The target is a bacterial carboxymuconolactone decarboxylase-like domain-containing protein: MANEEEDKRVRDYLDAMRKERGYLPASLAYAATKDIDFLEAYDKLYSASLSDGKAFPAKYRELVAAGILAFRGFDPAVYEHLKRALKLGATKQEALEAMEATIVAGGWPTLGAGLRALMRIEEEEKKEK

The starting binder is a nanobody: QVQLVESGGGLVQPRGSLRLSCAASGFTSKIYNMSWYRQAPGKEREMVSTIRMDDGSTNYSDSVKGRFTISRDNAKNTVYLHMNSLKPEDTAVYYCNAYGGMLLPWGQGTQVTVSS

This is the structural model for those sequences.
Amino acid sequence: MANEEEDKRVRDYLDAMRKERGYLPASLAYAATKDIDFLEAYDKLYSASLSDGKAFPAKYRELVAAGILAFRGFDPAVYEHLKRALKLGATKQEALEAMEATIVAGGWPTLGAGLRALMRIEEEEKKEK
Amino acid sequence: QVQLVESGGGLVQPRGSLRLSCAASGFTSKIYNMSWYRQAPGKEREMVSTIRMDDGSTNYSDSVKGRFTISRDNAKNTVYLHMNSLKPEDTAVYYCNAYGGMLLPWGQGTQVTVSS
Repeated sequence: MANEEEDKRVRDYLDAMRKERGYLPASLAYAATKDIDFLEAYDKLYSASLSDGKAFPAKYRELVAAGILAFRGFDPAVYEHLKRALKLGATKQEALEAMEATIVAGGWPTLGAGLRALMRIEEEEKKEK
Repeated sequence: QVQLVESGGGLVQPRGSLRLSCAASGFTSKIYNMSWYRQAPGKEREMVSTIRMDDGSTNYSDSVKGRFTISRDNAKNTVYLHMNSLKPEDTAVYYCNAYGGMLLPWGQGTQVTVSS
């Protein structure tokens, strides 16, 4: 049965995702079990969008993504992308100003989502001390 | 299990050379991009060099351009950083990262120390 190889692809994909995030979204797990070929095709696009570019490094690409997600109101995703930007070398001031830059087009609710995520990150750092 | 392992660091004199390696293991999906980063004590991690695994195109930060060269060996899932004309300001822990879709977990890094 050829599904052993596909089952391994699915397990490895989900394992990598869990290691990066610390958890695994149920919708992603469902999609992987139904169409791993689609998710692997998406992976190439994901890398082209968010990895280090020719002129625009990954840390700032993550901040752009965080601003879009803040406009959509997806607080957990805003938090994840801001944390990733910081791990890639963005400063806290850069992250703050990236969220502030959304206010003219996105309104205060967009900035508010960004600020809530930054507050969560700051609280977690205080508890780690 | 998926892991990135950096190696090849050490103590070198100014204007010396080193070759760093980063191997990706336990990963069955394609790796699309690999980069070298470095972090000096008390500073933020910074990108040094990146390579696209499919076509081999590269990019470098201004601080290392002309001195460092990134290369790949797709058969070994490995990238290299050839560092020439090393300066004391190149002293840092060097990390690689990789995108096989999402960003893979960071490795432990390898220490490069350029004596002053």

The site is largely helical. The binder's CDR1 meets target D12 and the stretch from E40 to D52, CDR2 meets the D52–K54 loop, and CDR3 reaches R21, Y46, S47, L50, S51 and R84. The binder's framework also touches target D52 and L88. Numbering runs sequentially along each chain, without an antibody scheme.

All structures and outcomes here are model predictions, untested by experiment. Each trial modifies the best design so far, called the parent.

## Trial 1: positions 32 and 101

Do Y32→E and G101→K disrupt association with the target?

Result: Yes, severe disruption is predicted, and the parent stays.

In CDR1, Y32 lies against target D43, K44 and S47 and hydrogen-bonds to the E40 backbone; in CDR3, G101 only grazes the target. The variant cannot be placed reliably. Trading a ring for a carboxylate near acidic residues may hurt, as may the long lysine.

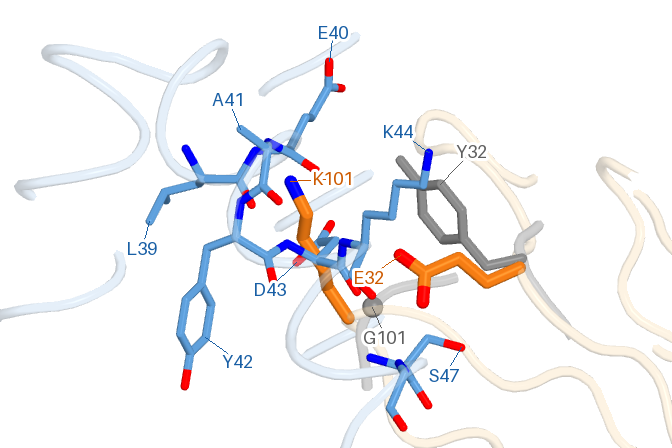
Y32→E and G101→K overlaid on the parent's pose near target E40, D43 and S47, with old side chains gray, new ones orange and target residues blue. The close-ups each come from a single predicted structure, whose polar contacts are dashed; only those that persist from model to model count as bonds in the text.

## Trial 2: positions 30 and 33

How does the variant with K30→R and N33→G stack up against the parent?

Result: Ahead in predicted binding, so it becomes the parent.

K30 has no steady contact, whereas R30 rests against target Y13 and forms a salt bridge with E40, despite nearby R9. Glycine gives up N33's contact with target S51, and binder S35 loses its hydrogen bond to D52. The salt bridge may outweigh these losses, but neither CDR1 replacement is tried alone.

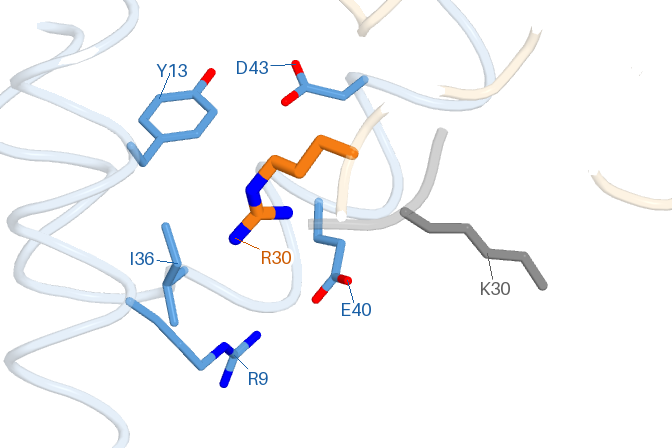
K30→R near target R9, Y13 and E40.

## Trial 3: position 99

After Y99→R, how well does this binder bind?

Result: Far better, the model predicts, and R99 is carried forward.

The parent's Y99, in CDR3, touches target S51. Arginine lies along S47 and L50, hydrogen-bonds to the L50 backbone and forms a salt bridge with E62. Reaching that carboxylate with a long, positive side chain plausibly outweighs repulsion from target R84.

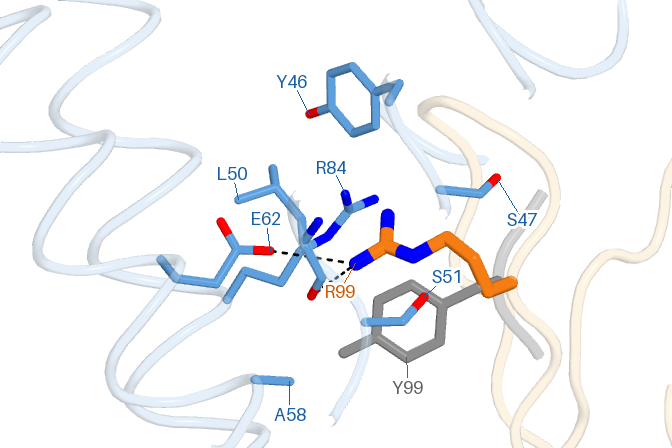
Y99→R among target S47, L50, E62 and R84.

## Trial 4: positions 50 and 104

Would T50→N with L104→H make a stronger or weaker binder?

Result: Weaker, by prediction; both are dropped.

In CDR2, T50 contacts target D52, which asparagine only brushes. In CDR3, L104 rests against target R84 and L88, its backbone bonding to E20. Histidine touches Y46 and hydrogen-bonds to R84 but leaves L88 and E20, while binder R99 loses packing against S47 and L50. The polar gain may not repay the lost packing.

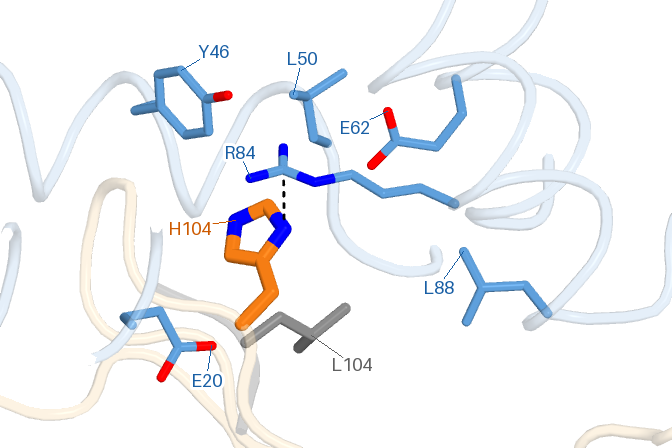
L104→H near target Y46, R84 and L88.

## Trial 5: positions 99 and 102

What binding outcome is expected from R99→T with M102→W?

Result: Likely greatly impaired, so the parent stays.

CDR3's M102 nestles among target M17, L28, Y42 and Y46, its backbone hydrogen-bonded to R84. No dependable binding mode emerges for the variant. Tryptophan may fit this hydrophobic pocket poorly, and short, neutral threonine cannot reproduce R99's salt bridge with target E62.

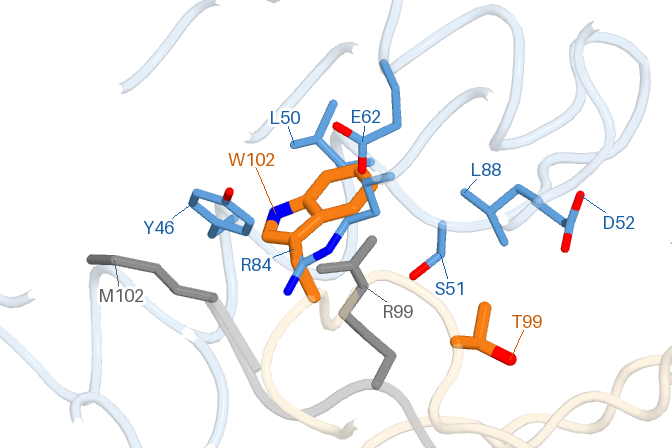
R99→T and M102→W overlaid on the parent's pose near target Y46, E62 and R84.

## Trial 6: position 102

Which binds more tightly, the M102→Y variant or the parent?

Result: The parent, by a wide predicted margin, and it is kept.

This replacement alone leaves the model unsure where the binder sits. Methionine's slender, flexible chain presumably adapts to the space between target M17, L28, Y42 and Y46 as a rigid ring cannot.

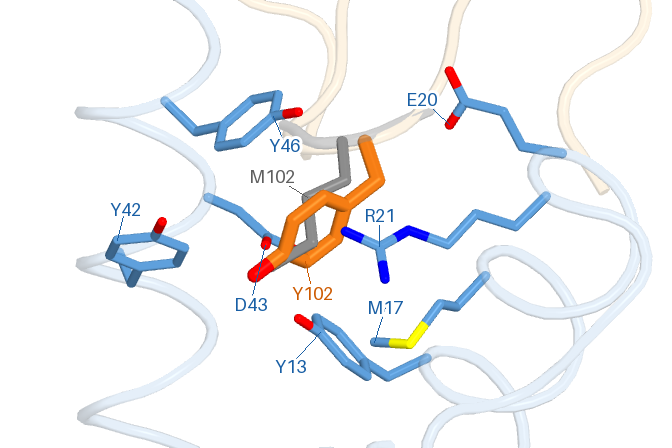
M102→Y near target M17, Y42 and Y46.

## Trial 7: positions 35 and 102

Do S35→T and M102→Q disrupt association?

Result: Yes, badly in the prediction, and neither is kept.

CDR1's S35 only skims target D52, while M102 occupies the pocket. The variant has no trustworthy placement. Glutamine is about methionine's size, but its polar amide may suit those hydrophobic walls poorly; threonine's added branch could also contribute.

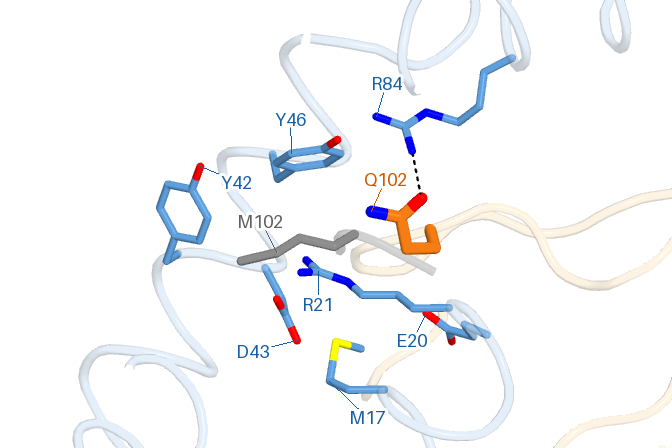
M102→Q near target M17, Y42 and Y46.

## Trial 8: positions 57 and 103

How does S57→Y with L103→I stack up against the parent?

Result: Ahead in modelled binding; this is the new parent.

CDR2's S57 has no steady partner, but tyrosine lies against target K54, whose long chain suits a ring. In CDR3, I103 keeps leucine's contacts with target A16, M17 and E20. Binder S29 gains a hydrogen bond to D43 and the M102 backbone gains one to R21, though R99 leaves L50. Either replacement could be responsible.

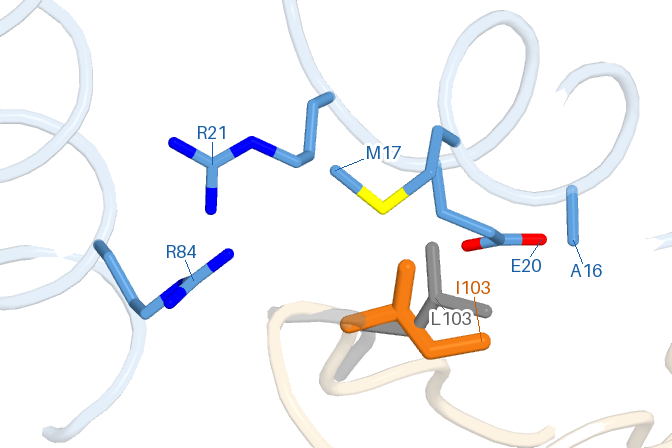
L103→I beside target A16, M17 and E20.

## Trial 9: positions 99 and 102

After R99→Y and M102→L, how well does this binder bind?

Result: Probably far less well, by the model's estimate, so the parent stays.

The variant finds no convincing position on the target. Tyrosine removes the charge that pairs with target E62, and leucine, though hydrophobic, is branched and may not follow methionine into its pocket. Their effects cannot be separated.

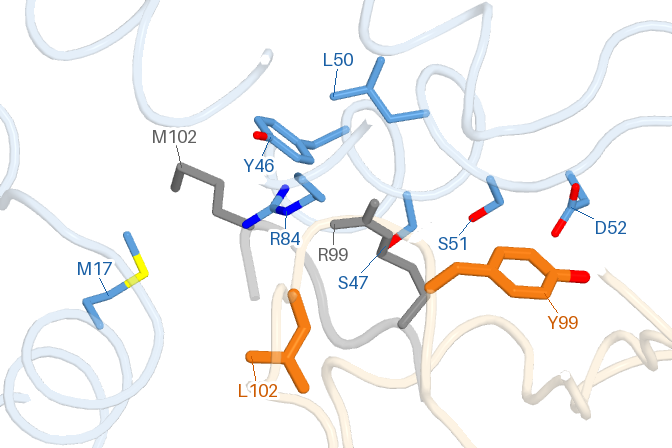
R99→Y and M102→L overlaid on the parent's pose near target M17, Y46 and R84.

## Trial 10: positions 59 and 104

Would N59→R with L104→W make a stronger or weaker binder?

Result: A weaker one is predicted, and both are discarded.

In CDR2, R59 keeps asparagine's hydrogen bond to the target G53 backbone and adds a salt bridge with D52. W104 retains target R84 but trades L88 for L50 and E62. Binder S29 and M102 lose their bonds to D43 and R84, respectively, suggesting that the added bulk unsettles the interface.

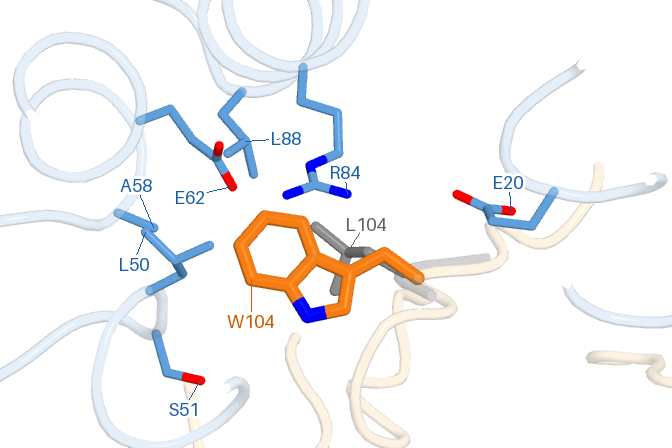
L104→W among target L50, E62, R84 and L88.

## Trial 11: position 101

What is expected of G101→A relative to the parent?

Result: Binding is likely much impaired, and glycine stays.

The G101 backbone hydrogen-bonds to target S47. With just a methyl group added, the model cannot settle on a complex. Glycine may allow a backbone shape or close approach that this arrangement of CDR3 needs.

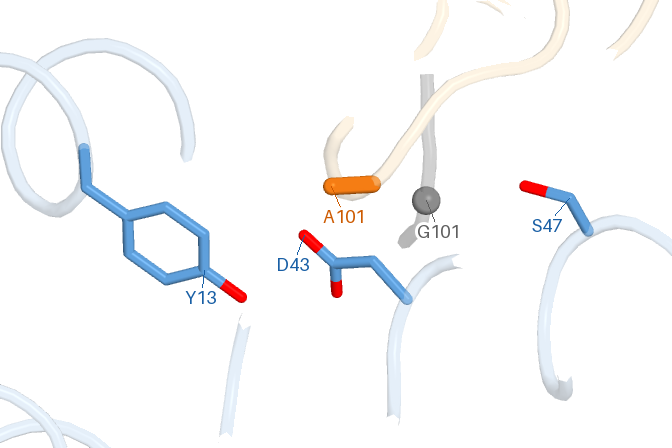
G101→A overlaid on the parent's pose near target Y13, D43 and S47.

## Trial 12: positions 101 and 104

Which binds more tightly, the parent or the variant with G101→S and L104→Y?

Result: The parent is predicted to, by far, and remains in place.

Serine touches target Y13 and hydrogen-bonds to D43 but loses glycine's bond to S47. Y104 keeps target R84 and exchanges L88 for Y46. Binder Y32 shifts from A48 and S51 toward E40, D43 and K44, and S29 releases D43. The new contacts seem to come with a less favorable seating.

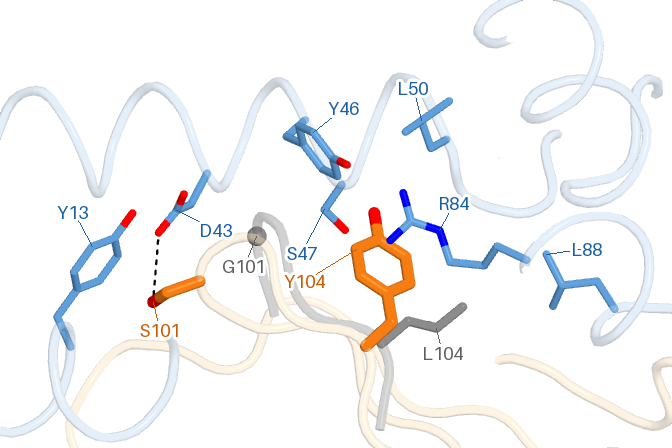
G101→S and L104→Y near target Y13, D43, Y46 and R84.

## Trial 13: positions 99 and 103

Do the reversions R99→Y and I103→L disrupt association?

Result: Yes, strongly according to the model; neither is kept.

Y99 touches target S51 and A58 and hydrogen-bonds to D52, but the E62 salt bridge is gone. L103 has the same partners as isoleucine, while the bonds from binder S29 to D43 and M102 to R21 disappear. Given trial 3, losing arginine is probably the main cost.

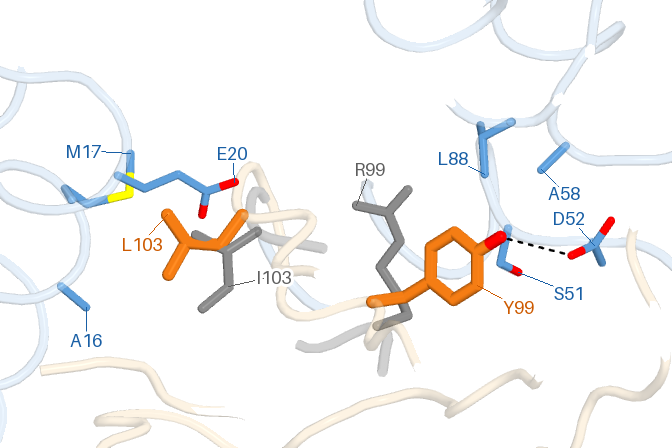
R99→Y and I103→L near target A16, M17, S51 and D52.

## Trial 14: position 101

How does G101→P stack up against the parent?

Result: Far behind in predicted binding, so it is set aside.

No reliable complex is modelled. Proline restricts the backbone and lacks an amide hydrogen, either of which could disturb the loop where glycine bonds to target S47.

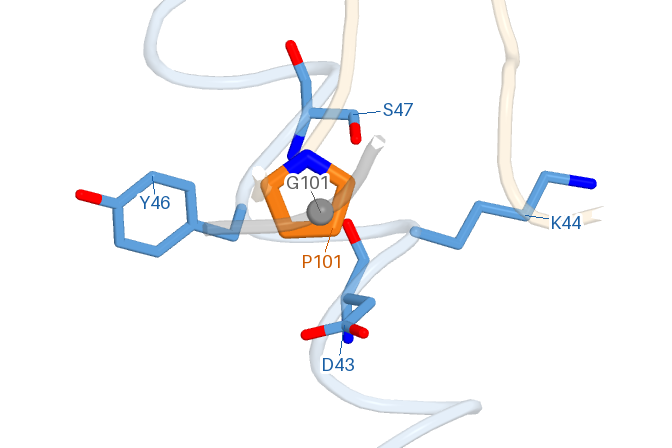
G101→P overlaid on the parent's pose near target D43, Y46 and S47.

## Trial 15: position 101

After G101→L, how well does this binder bind?

Result: Much less well, the computation suggests, and the parent stays.

The binder's position again becomes uncertain. A larger hydrophobic side chain apparently cannot make up for glycine's freedom beside target S47.

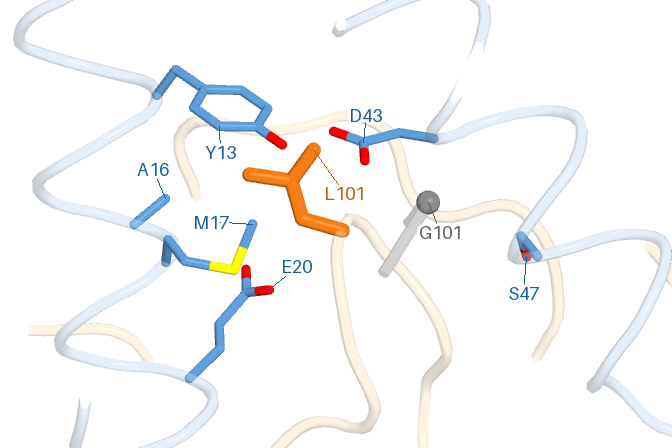
G101→L near target Y13, D43 and S47.

## Trial 16: position 29

Would S29→I make a stronger or weaker binder?

Result: Far weaker in the model, so serine is retained.

The variant has no credible docked structure. Isoleucine cannot make this CDR1 serine's hydrogen bond to target D43, and probably puts nonpolar bulk against the carboxylate.

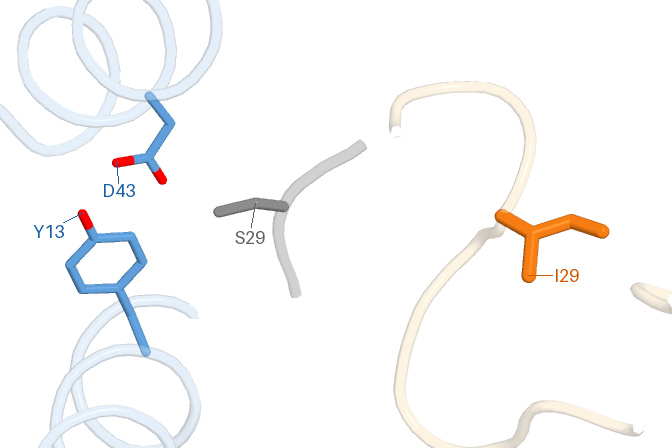
S29→I overlaid on the parent's pose near target Y13 and D43.

## Trial 17: positions 100 and 101

What binding outcome is expected from G100→K with G101→F?

Result: Likely impaired, and the parent stands.

CDR3's G100 hardly reaches target S47, whereas lysine forms a salt bridge with D43. F101 lies against target Y13 and A16, its backbone bonding to D43 instead of S47. Binder R99 loses its E62 salt bridge, and S29 its bond to D43. A large residue can therefore be accommodated at 101 in this pairing, seemingly at the price of rearranging the interface.

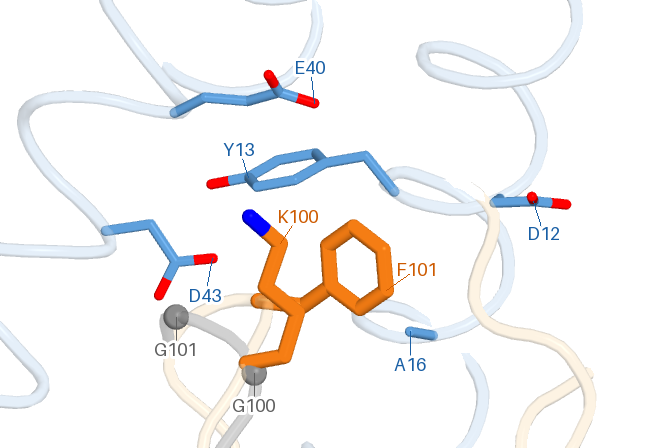
G100→K and G101→F near target Y13, A16 and D43, with the parent overlaid on the new pose.

## What this target wants

The best design comes from trial 8 and carries K30→R, N33→G, S57→Y, Y99→R and L103→I. It is predicted to bind far better than the start, with a confidently modelled interface.

Its sequence is: QVQLVESGGGLVQPRGSLRLSCAASGFTSRIYGMSWYRQAPGKEREMVSTIRMDDGYTNYSDSVKGRFTISRDNAKNTVYLHMNSLKPEDTAVYYCNARGGMILPWGQGTQVTVSS

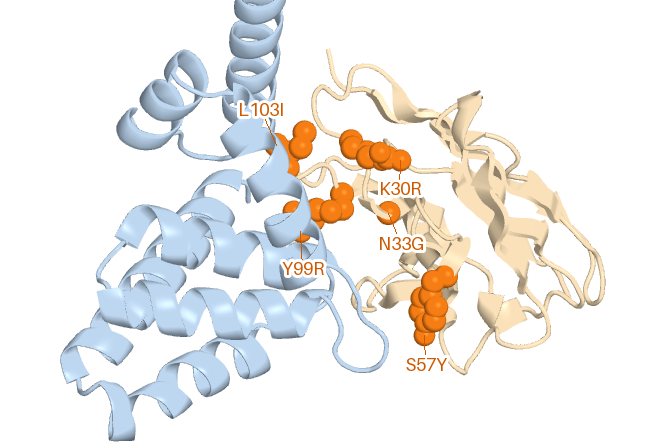
The final complex, with the target pale blue, the binder pale orange and side chains that differ from the start as orange spheres.

The predictions favor a CDR3 with arginine at 99 reaching target E62, glycine at 101 beside S47, and flexible, hydrophobic methionine at 102 among M17, L28, Y42 and Y46. They also favor small, polar serine at binder position 29, facing target D43. Each preference is supported by a single-replacement trial.

Evidence from paired replacements is less direct. It favors aliphatic side chains at binder 103, against target A16, M17 and E20, and at 104, against R84 and L88, along with tyrosines at 32, over S47 and S51, and at 57, against K54. Binder R30 and G33 help as a pair, though R30 has no steady contact in the final model. Framework Y37, E44 and W106 complete the interface around target D52 and K87–T91.

The predictions argue against replacing binder G101, removing the charge at 99, putting nonpolar bulk at 29, or placing rings at 102 and, less certainly, 104. New salt bridges and hydrogen bonds appear to be poor bargains when they displace this arrangement.